# Reading a rhodanese surface, one side chain at a time

The target is a rhodanese domain-containing protein from Chryseobacterium, and the binder is a small helical protein of 89 residues. Each variant below alters one or two binder residues in the working design, meaning the strongest version so far by prediction.

Target sequence: MRNQIWGFIFVTSALLSACKTSTTATAQNNALPNIKEVVNSNDVTLVDVRVPEQYKEGTAKNAINIPLADIQSNIGSLKGKKVVVFCNKGIQADQAVQILKKNGVDVYDGTSWKNVKAIQEENAAPK

Starting binder sequence: DNADRIERLVDDAEVIAYKNKKRPSMSRRDRRQLVRLLRQLLRALRRDPKLYRKFGGPIEMHIRRVAGGDTSSAVLRALILVLVAIQRQ

Predicted complex (target, then binder):
């Protein structure tokens, strides 16, 4: 008597994959959002991974500072958030992305603080 | 080319200096790595007369301090300020 196996097989194999092919309008992309959309979203957490001394001299609007050396110990505060990391030229940001992705954080590479700031200013440009 | 190398060396040196300024002591491995990075930075600065004139002395002084075992929080803080000033150029 294998009723338990029967029920699990039917539930897991049949239905979850098929429902997503319905004839819904193509108003939304299934691909990852581009970096401009992510940076400008209302639920983004912007993280400058440079040393505090550079962060204090200027950074992207609303960015918090978590230096690369501290990223591992701050994973818990970033879980469940949409995170963009950035630095001077993207080298430290690449390393931060690797750590955060390995630990299940929804993270995007913003490359440089100047790039992120330029994206913000483009979105805020006057009429 | 040389400007990109300077920036990479500065970034790598900053990470080690920042990590260790919050600690009571620096490991021998980190100290040797920091000295290696600063020596490479000094060589790259020598290829840029404007940067070398301004920062060659401070970097050389920090090489001597770190290689001699003077890795206190104050020394590493001062080094980070020099490295940040190079990046501002």
């Amino acid at each position: 008597m294998r009723n338990q196996i029967w029920g699990f097989i039917f539930v897991t194999s049949a239905l979850l994959s098929a429902c997503k092919t319905s004839t819904t309008a193509t108003a939304q992309n299934n691909a990852l959002p581009n970096i401009k959309e992510v940076v400008n979203s209302n639920d983004v957490t912007l993280v400058d991974v440079r040393v505090p001394e550079q962060y204090k001299e200027g950074t992207a609007k609303n960015a918090i500072n978590i230096p690369l050396a501290d990223i591992q110990s701050n994973i818990g505060s970033l879980k469940g958030k949409k995170v963009v990391v950035f630095c001077n030229k993207g080298i430290q940001a690449d390393q931060a992305v690797q750590i955060l992705k390995k630990n299940g954080v929804d993270v995007y590479d913003g490359t440089s603080w100047k790039n992120v700031k330029a994206i913000q200013e483009e979105n805020a440009a006057p009429k | 080319d040389n400007a990109d190398r300077i920036e990479r060396l500065v970034d790598d040196a900053e990470v080690i200096a920042y990590k260790n300024k919050k600690r009571p002591s620096m490991s021998r491995r980190d100290r040797r790595q920091l000295v290696r990075l600063l020596r490479q930075l000094l060589r790259a600065l020598r290829r840029d007369p404007k940067l070398y004139r301004k920062f060659g002395g401070p970097i050389e002084m920090h090489i001597r301090r770190v290689a001699g075992g003077d890795t206190s929080s104050a020394v590493l803080r001062a080094l980070i300020l020099v490295l940040v000033a190079i990046q501002r150029q």

Everything here is computed: a model supplies the structures and also judges how well each variant should bind, and nothing has been measured. Whether any of these designs really binds is unknown.

The target site combines short helical stretches with the loops beside them. Two binder helices cover it. On helix 1, the binder's Asp4 and Glu7 form salt bridges with the target's Lys89, Arg8 rests on Ile91, and Glu14 touches Val51. Further along, Tyr18 settles among Val51, Pro52, Pro67, Ala69 and Asp70, with a hydrogen bond to Asp70, and Lys21 pairs with Glu53. On helix 4, Ile80 lies against the target's Glu53, Val84 and Gln87 meet Gln54, and Arg88 forms a salt bridge with Glu57.

## 1. Arginine at 14, phenylalanine at 18

Would arginine in place of Glu14, together with phenylalanine in place of Tyr18, leave the binder binding the target any differently? Yes, far more weakly, by prediction, so the starting design remains the working design.

Before the changes, the binder's Glu14 touches the target's Val51, while Tyr18 contacts a whole cluster of residues and hydrogen-bonds to Asp70. The model finds no placement for the variant that it trusts, so there are no new contacts to compare. Phenylalanine has no hydroxyl, so the bond to Asp70 cannot form, which probably hurts. With two changes made together, though, the blame cannot be divided.

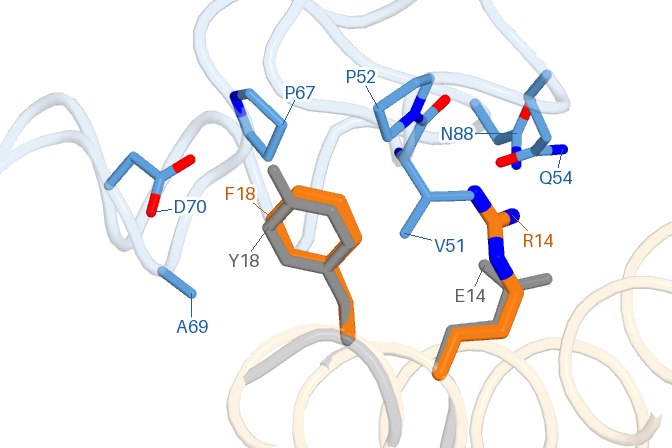
Arginine in place of Glu14 and phenylalanine in place of Tyr18, laid onto the earlier design's pose, with old side chains in gray, new ones in orange and target residues including Val51, Pro52 and Asp70 in blue. Here and below, any dashes link polar atoms that lie close in one sampled model; the text goes by what most predictions agree on, which may be fewer bonds.

## 2. Histidine at 80

Does histidine in place of Ile80 turn this into a better or a worse binder? A much worse one, the model predicts, and Ile80 stays.

Ile80 sits on helix 4, where it lies against the target's Glu53. With histidine there, the model again settles on no reliable pose, so the fate of that contact can't be read. A likely reason for the drop is that histidine is more polar than isoleucine and gives up some of the greasy surface that the helix offers here.

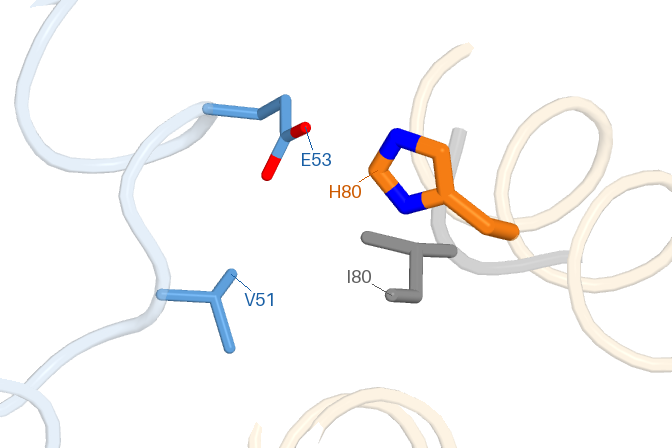
Histidine in place of Ile80, shown near the target's Val51 and Glu53.

## 3. Serine at 11

How does serine in place of Asp11 alter the way the binder recognises the target? Predicted recognition improves by a wide margin, and serine is carried forward into the working design.

Asp11, on helix 1, has only marginal contact with the target's Asn88 and Gln92. Ser11 sits against Ile91 and Gln92, and its backbone hydrogen-bonds to Gln92. Neighbours shift too: the binder's Glu7 now reaches Ile91, Glu14 hydrogen-bonds to Gln92, and Val15 rests on Leu68. The salt bridge from Asp4 to Lys89 is lost. The probable reason is that a small, uncharged side chain is easier to bury beside a greasy isoleucine than a charged aspartate.

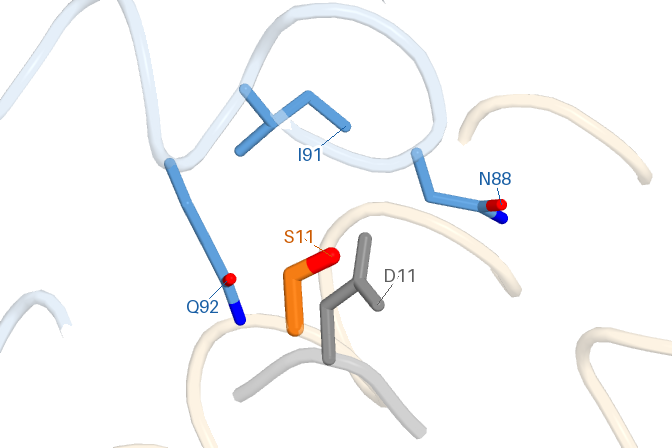
Serine in place of Asp11, beside the target's Asn88, Ile91 and Gln92.

## 4. Isoleucine at 15

With isoleucine in place of Val15, is binding to the target tightened or loosened? Loosened, and by a lot, according to the prediction. Val15 is retained.

Val15 is on helix 1, touching the target's Leu68 and Gln92. Isoleucine keeps Leu68 but loses Gln92. Nearby, Arg8 comes away from Ile91, and Ser11 swaps its backbone hydrogen bond to Gln92 for one made by its side chain. Isoleucine is just as greasy as valine but one carbon larger, so the likeliest problem is a lack of room.

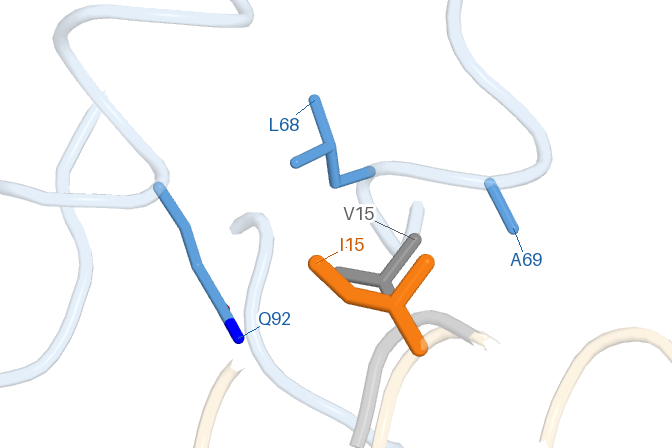
Isoleucine in place of Val15, with the target's Leu68, Ala69 and Gln92.

## 5. Leucine at 14 and at 87

Would leucine in place of both Glu14 and Gln87 leave the binder binding any differently from the working design? Yes, more weakly, by prediction, and neither change is kept.

In the working design, the binder's Glu14 touches the target's Val51 and hydrogen-bonds to Gln92, while Gln87, on helix 4, hydrogen-bonds to Gln54. Leu14 still meets Val51 but has lost the bond to Gln92. Leu87 makes only slight contact with Gln54 and Asn88. Leucine's side chain cannot hydrogen-bond, which plausibly costs something at both places, but the pair doesn't show which loss matters more.

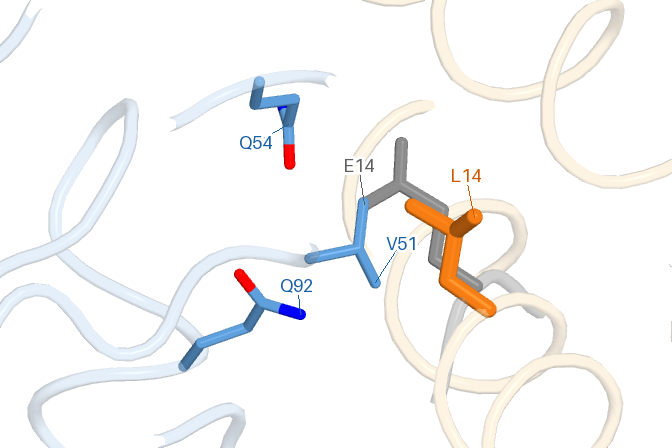
Leucine in place of Glu14, near the target's Val51, Gln54 and Gln92.

## 6. Serine at 80

Is the binder better or worse with serine in place of Ile80? Much worse, in the model's estimate, so isoleucine stays once more.

Ile80 lies against the target's Glu53, whereas Ser80 holds no lasting contact with the target at all. On helix 1, Asp4 regains its salt bridge with Lys89, but Glu7 leaves Ile91 and Glu14 loses its hydrogen bond to Gln92. Serine is small as well as polar, and it probably cannot replace the greasy bulk of isoleucine.

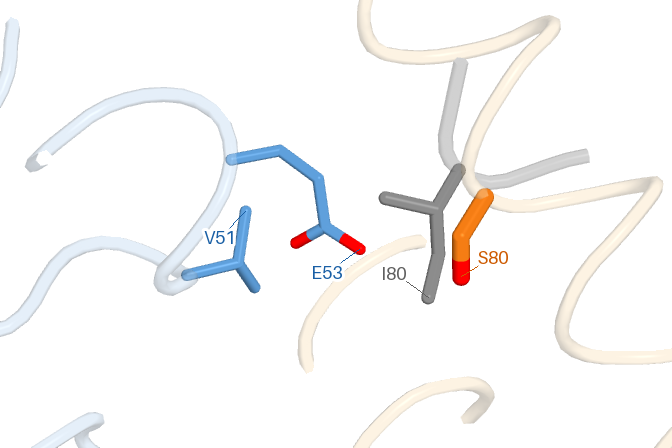
Serine in place of Ile80, near the target's Val51 and Glu53.

## 7. Phenylalanine at 18

How does phenylalanine in place of Tyr18, this time on its own, alter recognition of the target? It worsens, the model predicts, and tyrosine is kept.

Tyr18 rests on the target's Val51, Pro52, Pro67 and Ala69 and hydrogen-bonds to Asp70. Phe18 holds on to Val51 and both prolines but loses Ala69 and the bond to Asp70. The two side chains differ only by a hydroxyl group, so its hydrogen bond is the natural suspect. The ring alone seems to do part of the job.

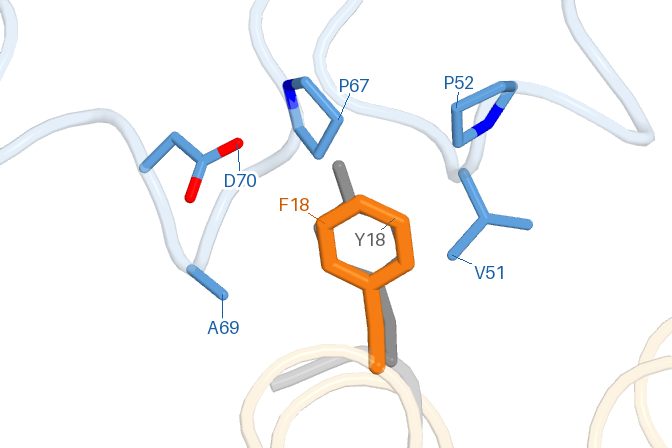
Phenylalanine in place of Tyr18, among the target's Val51, Pro52, Pro67, Ala69 and Asp70.

## 8. Tyrosine at 15, threonine at 84

With tyrosine in place of Val15 and threonine in place of Val84, does binding tighten or loosen? It loosens greatly, by prediction, and both valines remain.

Tyr15 touches the target's Leu68 and Ala69, where Val15 had met Leu68 and Gln92. Thr84, on helix 4, contacts Glu53 as well as Gln54. Asp4 and Glu7 both gain salt bridges with Lys89, and Glu14 now hydrogen-bonds to Gln54 instead of Gln92. In exchange, Glu7 leaves Ile91 and Gln87 loses its bond to Gln54. Tyrosine is far bulkier than valine, so crowding at 15 is a fair guess, but the threonine could also contribute.

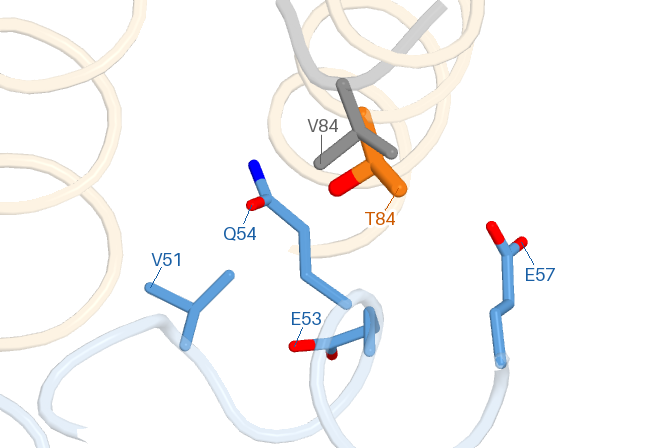
Threonine in place of Val84, near the target's Val51, Glu53, Gln54 and Glu57.

## 9. Arginine at 80

Would arginine in place of Ile80 leave the binder binding any differently? Yes, far more weakly, says the prediction, and Ile80 keeps its place.

On paper the swap has some appeal, since the target's Glu53 is negative and arginine is positive. Yet the model finds no pose it can stand behind, so no salt bridge can be claimed. Histidine, serine and arginine differ in size and charge, but all are more polar than isoleucine, which suggests that greasy character is what this position needs.

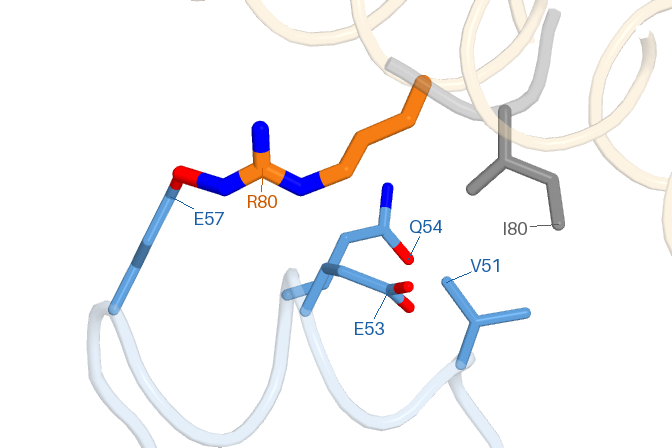
Arginine in place of Ile80, near the target's Val51, Glu53, Gln54 and Glu57.

## 10. Asparagine at 12, glutamine at 70

Does asparagine in place of the binder's Asp12, with glutamine in place of the binder's own Asp70, make a better or a worse binder? A better one, by prediction, and both changes join the working design.

Asp12, on helix 1, only grazes the target's Gln95, while Asn12 forms a hydrogen bond with it. Binder residue 70 lies in a loop and has no steady contact with the target before or after. Glu7 loses its contact with Ile91. The new bond makes asparagine the likelier source of the gain, but no variant tests the two changes apart.

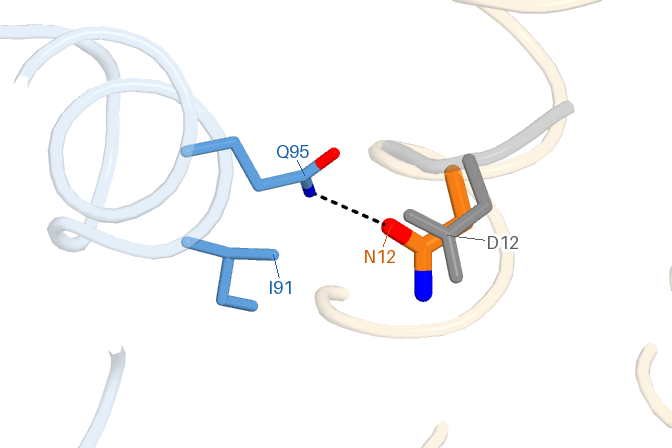
Asparagine in place of the binder's Asp12, beside the target's Ile91 and Gln95.

## 11. Histidine at 18

How does histidine in place of Tyr18 alter the way the binder recognises the target? Predicted recognition worsens, and tyrosine stays.

His18 keeps much of what Tyr18 had: contact with the target's Val51, Pro52 and Pro67, and a hydrogen bond to Asp70. What disappears is the contact with Ala69. Histidine's ring is smaller and more polar than tyrosine's, so it probably fills this largely greasy pocket less well, even with the hydrogen bond in place.

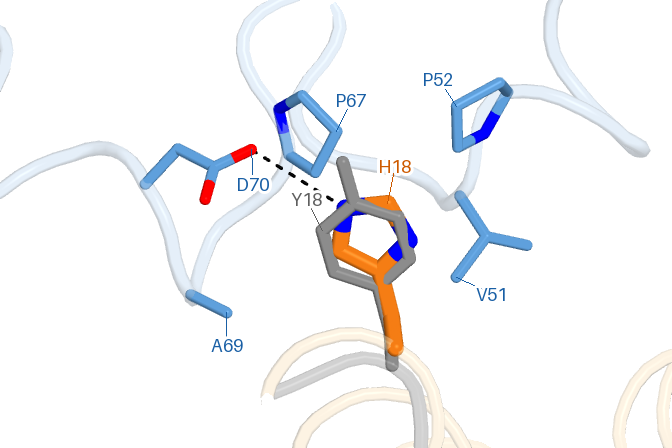
Histidine in place of Tyr18, among the target's Val51, Pro52, Pro67, Ala69 and Asp70.

## 12. Valine at 18

With valine in place of Tyr18, is binding tightened or loosened? Loosened severely, by the look of the prediction, so Tyr18 is kept.

Val18 touches only the target's Ala69, giving up Val51, Pro52, Pro67 and the hydrogen bond to Asp70. The neighbours rearrange: Glu7 returns to Ile91, and Ser11 hydrogen-bonds to Gln95 but loses its contact with Ile91 and its backbone bond to Gln92. Valine is greasy but small and has no ring, so it most likely leaves much of the pocket unfilled.

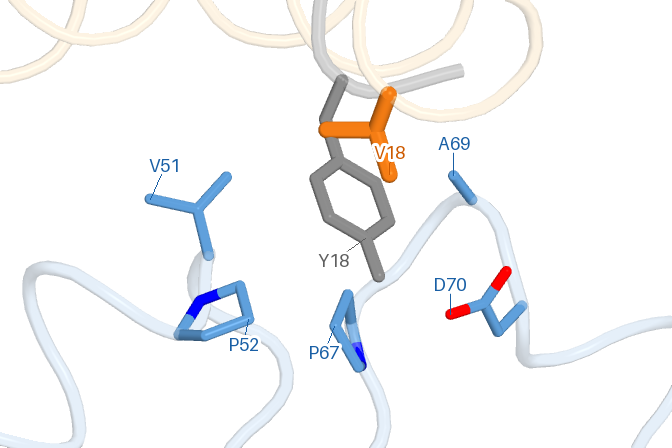
Valine in place of Tyr18, among the target's Val51, Pro52, Pro67, Ala69 and Asp70.

## 13. Asparagine at 84

Would asparagine in place of Val84 leave binding to the target any different? Yes, far weaker, the model predicts, and valine remains.

The local contacts suggest the opposite. Val84 simply rests on the target's Gln54, whereas Asn84 does that and also hydrogen-bonds to Gln54 and Glu57. Gln87 gains a bond to Asn88 as well. Over on helix 1, however, Ser11 leaves Ile91 and Asn12 loses its hydrogen bond to Gln95. Those losses may matter, but the contacts don't fully explain so large a drop.

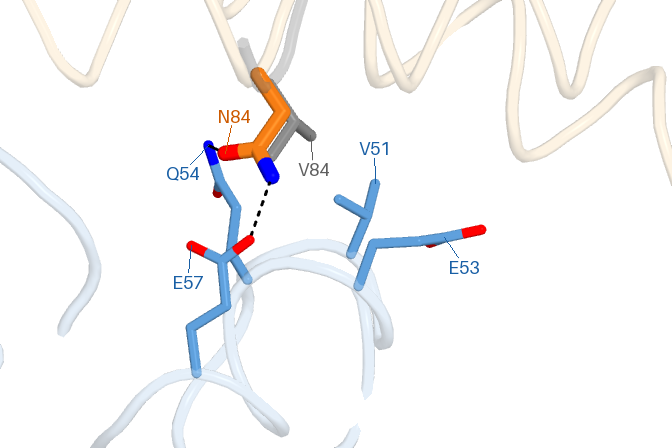
Asparagine in place of Val84, near the target's Val51, Glu53, Gln54 and Glu57.

## 14. Asparagine at 7

Is this a better or a worse binder with asparagine in place of Glu7? A much worse one, by prediction, and glutamate is retained.

In the working design, the binder's Glu7 hydrogen-bonds to the target's Asn88 and lies along Lys89. Asn7 keeps only Lys89, and Ser11 drops its contact with Ile91. Asparagine is shorter and carries no charge. Losing a negative charge beside a positive lysine is a likely cost, even though no salt bridge is seen here just before the change.

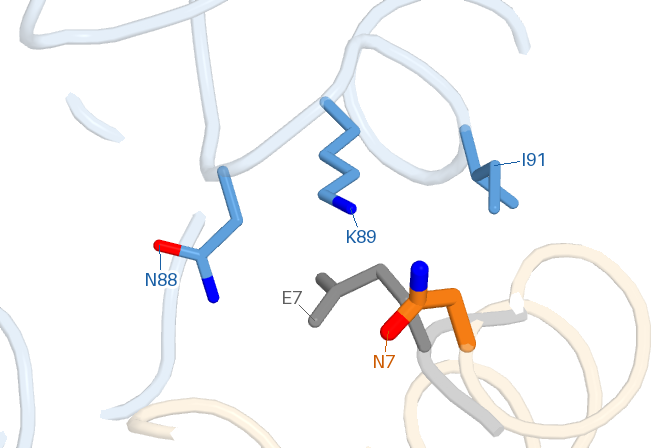
Asparagine in place of Glu7, beside the target's Asn88, Lys89 and Ile91.

## 15. Glutamine at 14

How does glutamine in place of Glu14 alter recognition of the target? It improves, according to the prediction, and glutamine enters the working design.

Glu14 touches the target's Val51 at this stage. Gln14 gives that up and hydrogen-bonds to Gln92 instead. On helix 4, Leu81 now rests on Glu53 and Gln87 on Asn88. Glutamine is almost the same size as glutamate but neutral, which probably makes it a more comfortable partner for the uncharged Gln92.

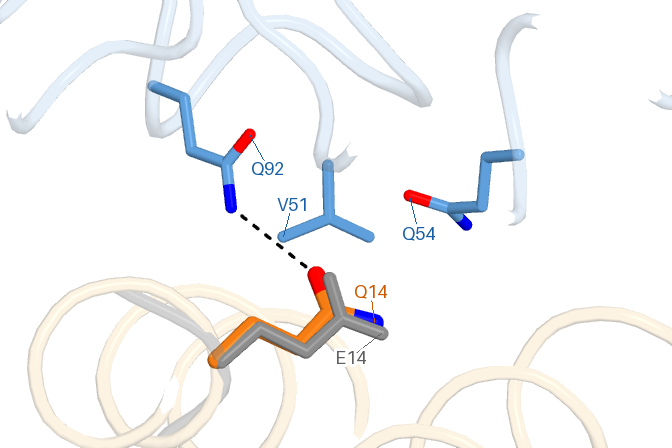
Glutamine in place of Glu14, near the target's Val51, Gln54 and Gln92.

## 16. Asparagine at 87

With asparagine in place of Gln87, does binding tighten or loosen? It loosens, the model predicts, and glutamine stays.

Gln87 hydrogen-bonds to the target's Gln54 and also rests on Asn88. Asn87 keeps the bond but loses the contact with Asn88. The chemical group is the same and only the reach is shorter, so length is the probable issue.

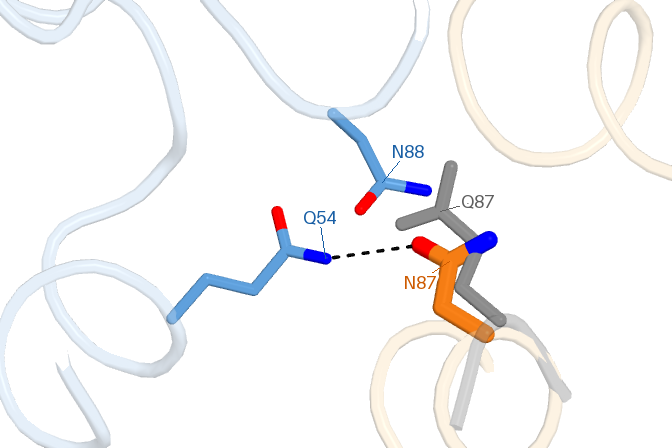
Asparagine in place of Gln87, beside the target's Gln54 and Asn88.

## 17. Tryptophan at 7, leucine at 87

Would tryptophan in place of Glu7, along with leucine in place of Gln87, leave the binder binding any differently? Yes, far more weakly, by prediction, and neither change is adopted.

Trp7 rests on the target's Asn88 and Lys89 but loses Glu7's hydrogen bond to Asn88. Leu87 has only faint contact with Gln54 and Asn88. Asp4 gains a salt bridge with Lys89 and Gln14 touches Val51, while Ser11 leaves Ile91 and Leu81 leaves Glu53. Both changes remove hydrogen-bonding groups that the working design uses, a plausible cause, though their shares can't be separated.

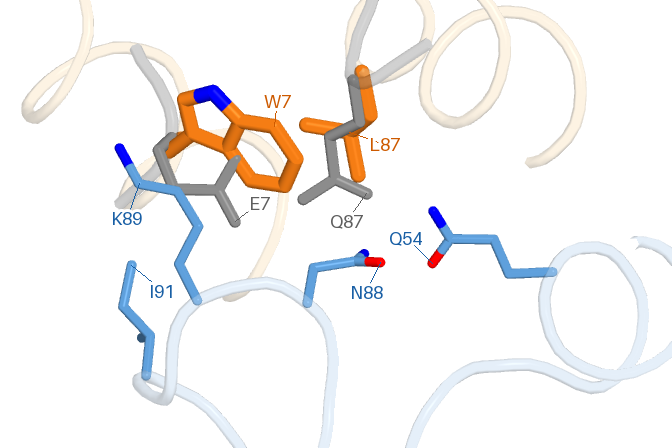
Tryptophan in place of Glu7 and leucine in place of Gln87, near the target's Asn88, Lys89, Ile91 and Gln54.

## The final design

The strongest design by prediction is the one with glutamine at 14. It differs from the start by serine at 11, asparagine at 12, glutamine at 14 and glutamine at binder position 70, and it is predicted to bind far better than the starting design.

Final binder sequence: DNADRIERLVSNAQVIAYKNKKRPSMSRRDRRQLVRLLRQLLRALRRDPKLYRKFGGPIEMHIRRVAGGQTSSAVLRALILVLVAIQRQ

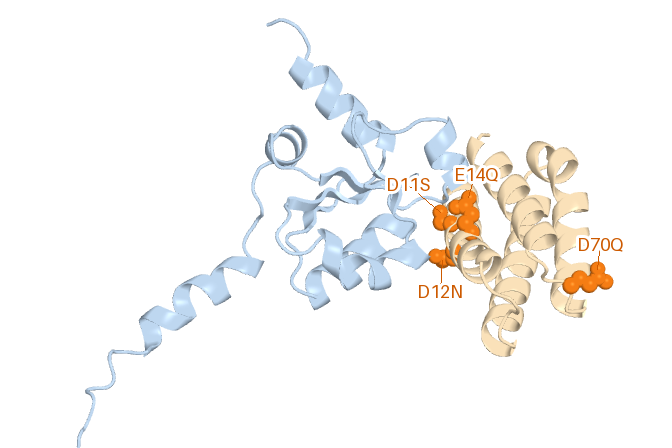
The whole final complex, with the target in pale blue, the binder in pale orange and the side chains that differ from the start as orange spheres.

## What this target wants from a binder

The predictions favor a first helix that presents small or neutral polar side chains to the target's Ile91, Gln92 and Gln95. Serine at 11 has the clearest support. Glutamine at 14 is also favored, while arginine and leucine there appeared only in losing pairs. Asparagine at 12 looks useful, but it was never separated from the change at binder position 70.

Tyrosine suits position 18 best, since it combines a ring for Val51 and the two prolines with a hydroxyl for Asp70. Phenylalanine and histidine each keep part of that and are predicted to be weaker, and valine falls much further. Position 15 favors compact valine: isoleucine alone is costly, and tyrosine fared badly in a pair. At position 7, near Lys89, glutamate is favored over asparagine, and tryptophan did poorly alongside another change.

On helix 4, position 80 calls for greasy isoleucine against Glu53, and polar or charged replacements are best avoided. Valine is the safer choice at 84, even though asparagine makes more local hydrogen bonds there. Position 87 favors glutamine, long enough to reach both Gln54 and Asn88; asparagine is weaker, and leucine appeared only in losing pairs.

The broader lesson is that an extra hydrogen bond or a matching charge doesn't guarantee a better prediction. A change has to suit its own spot without disturbing the contacts around it.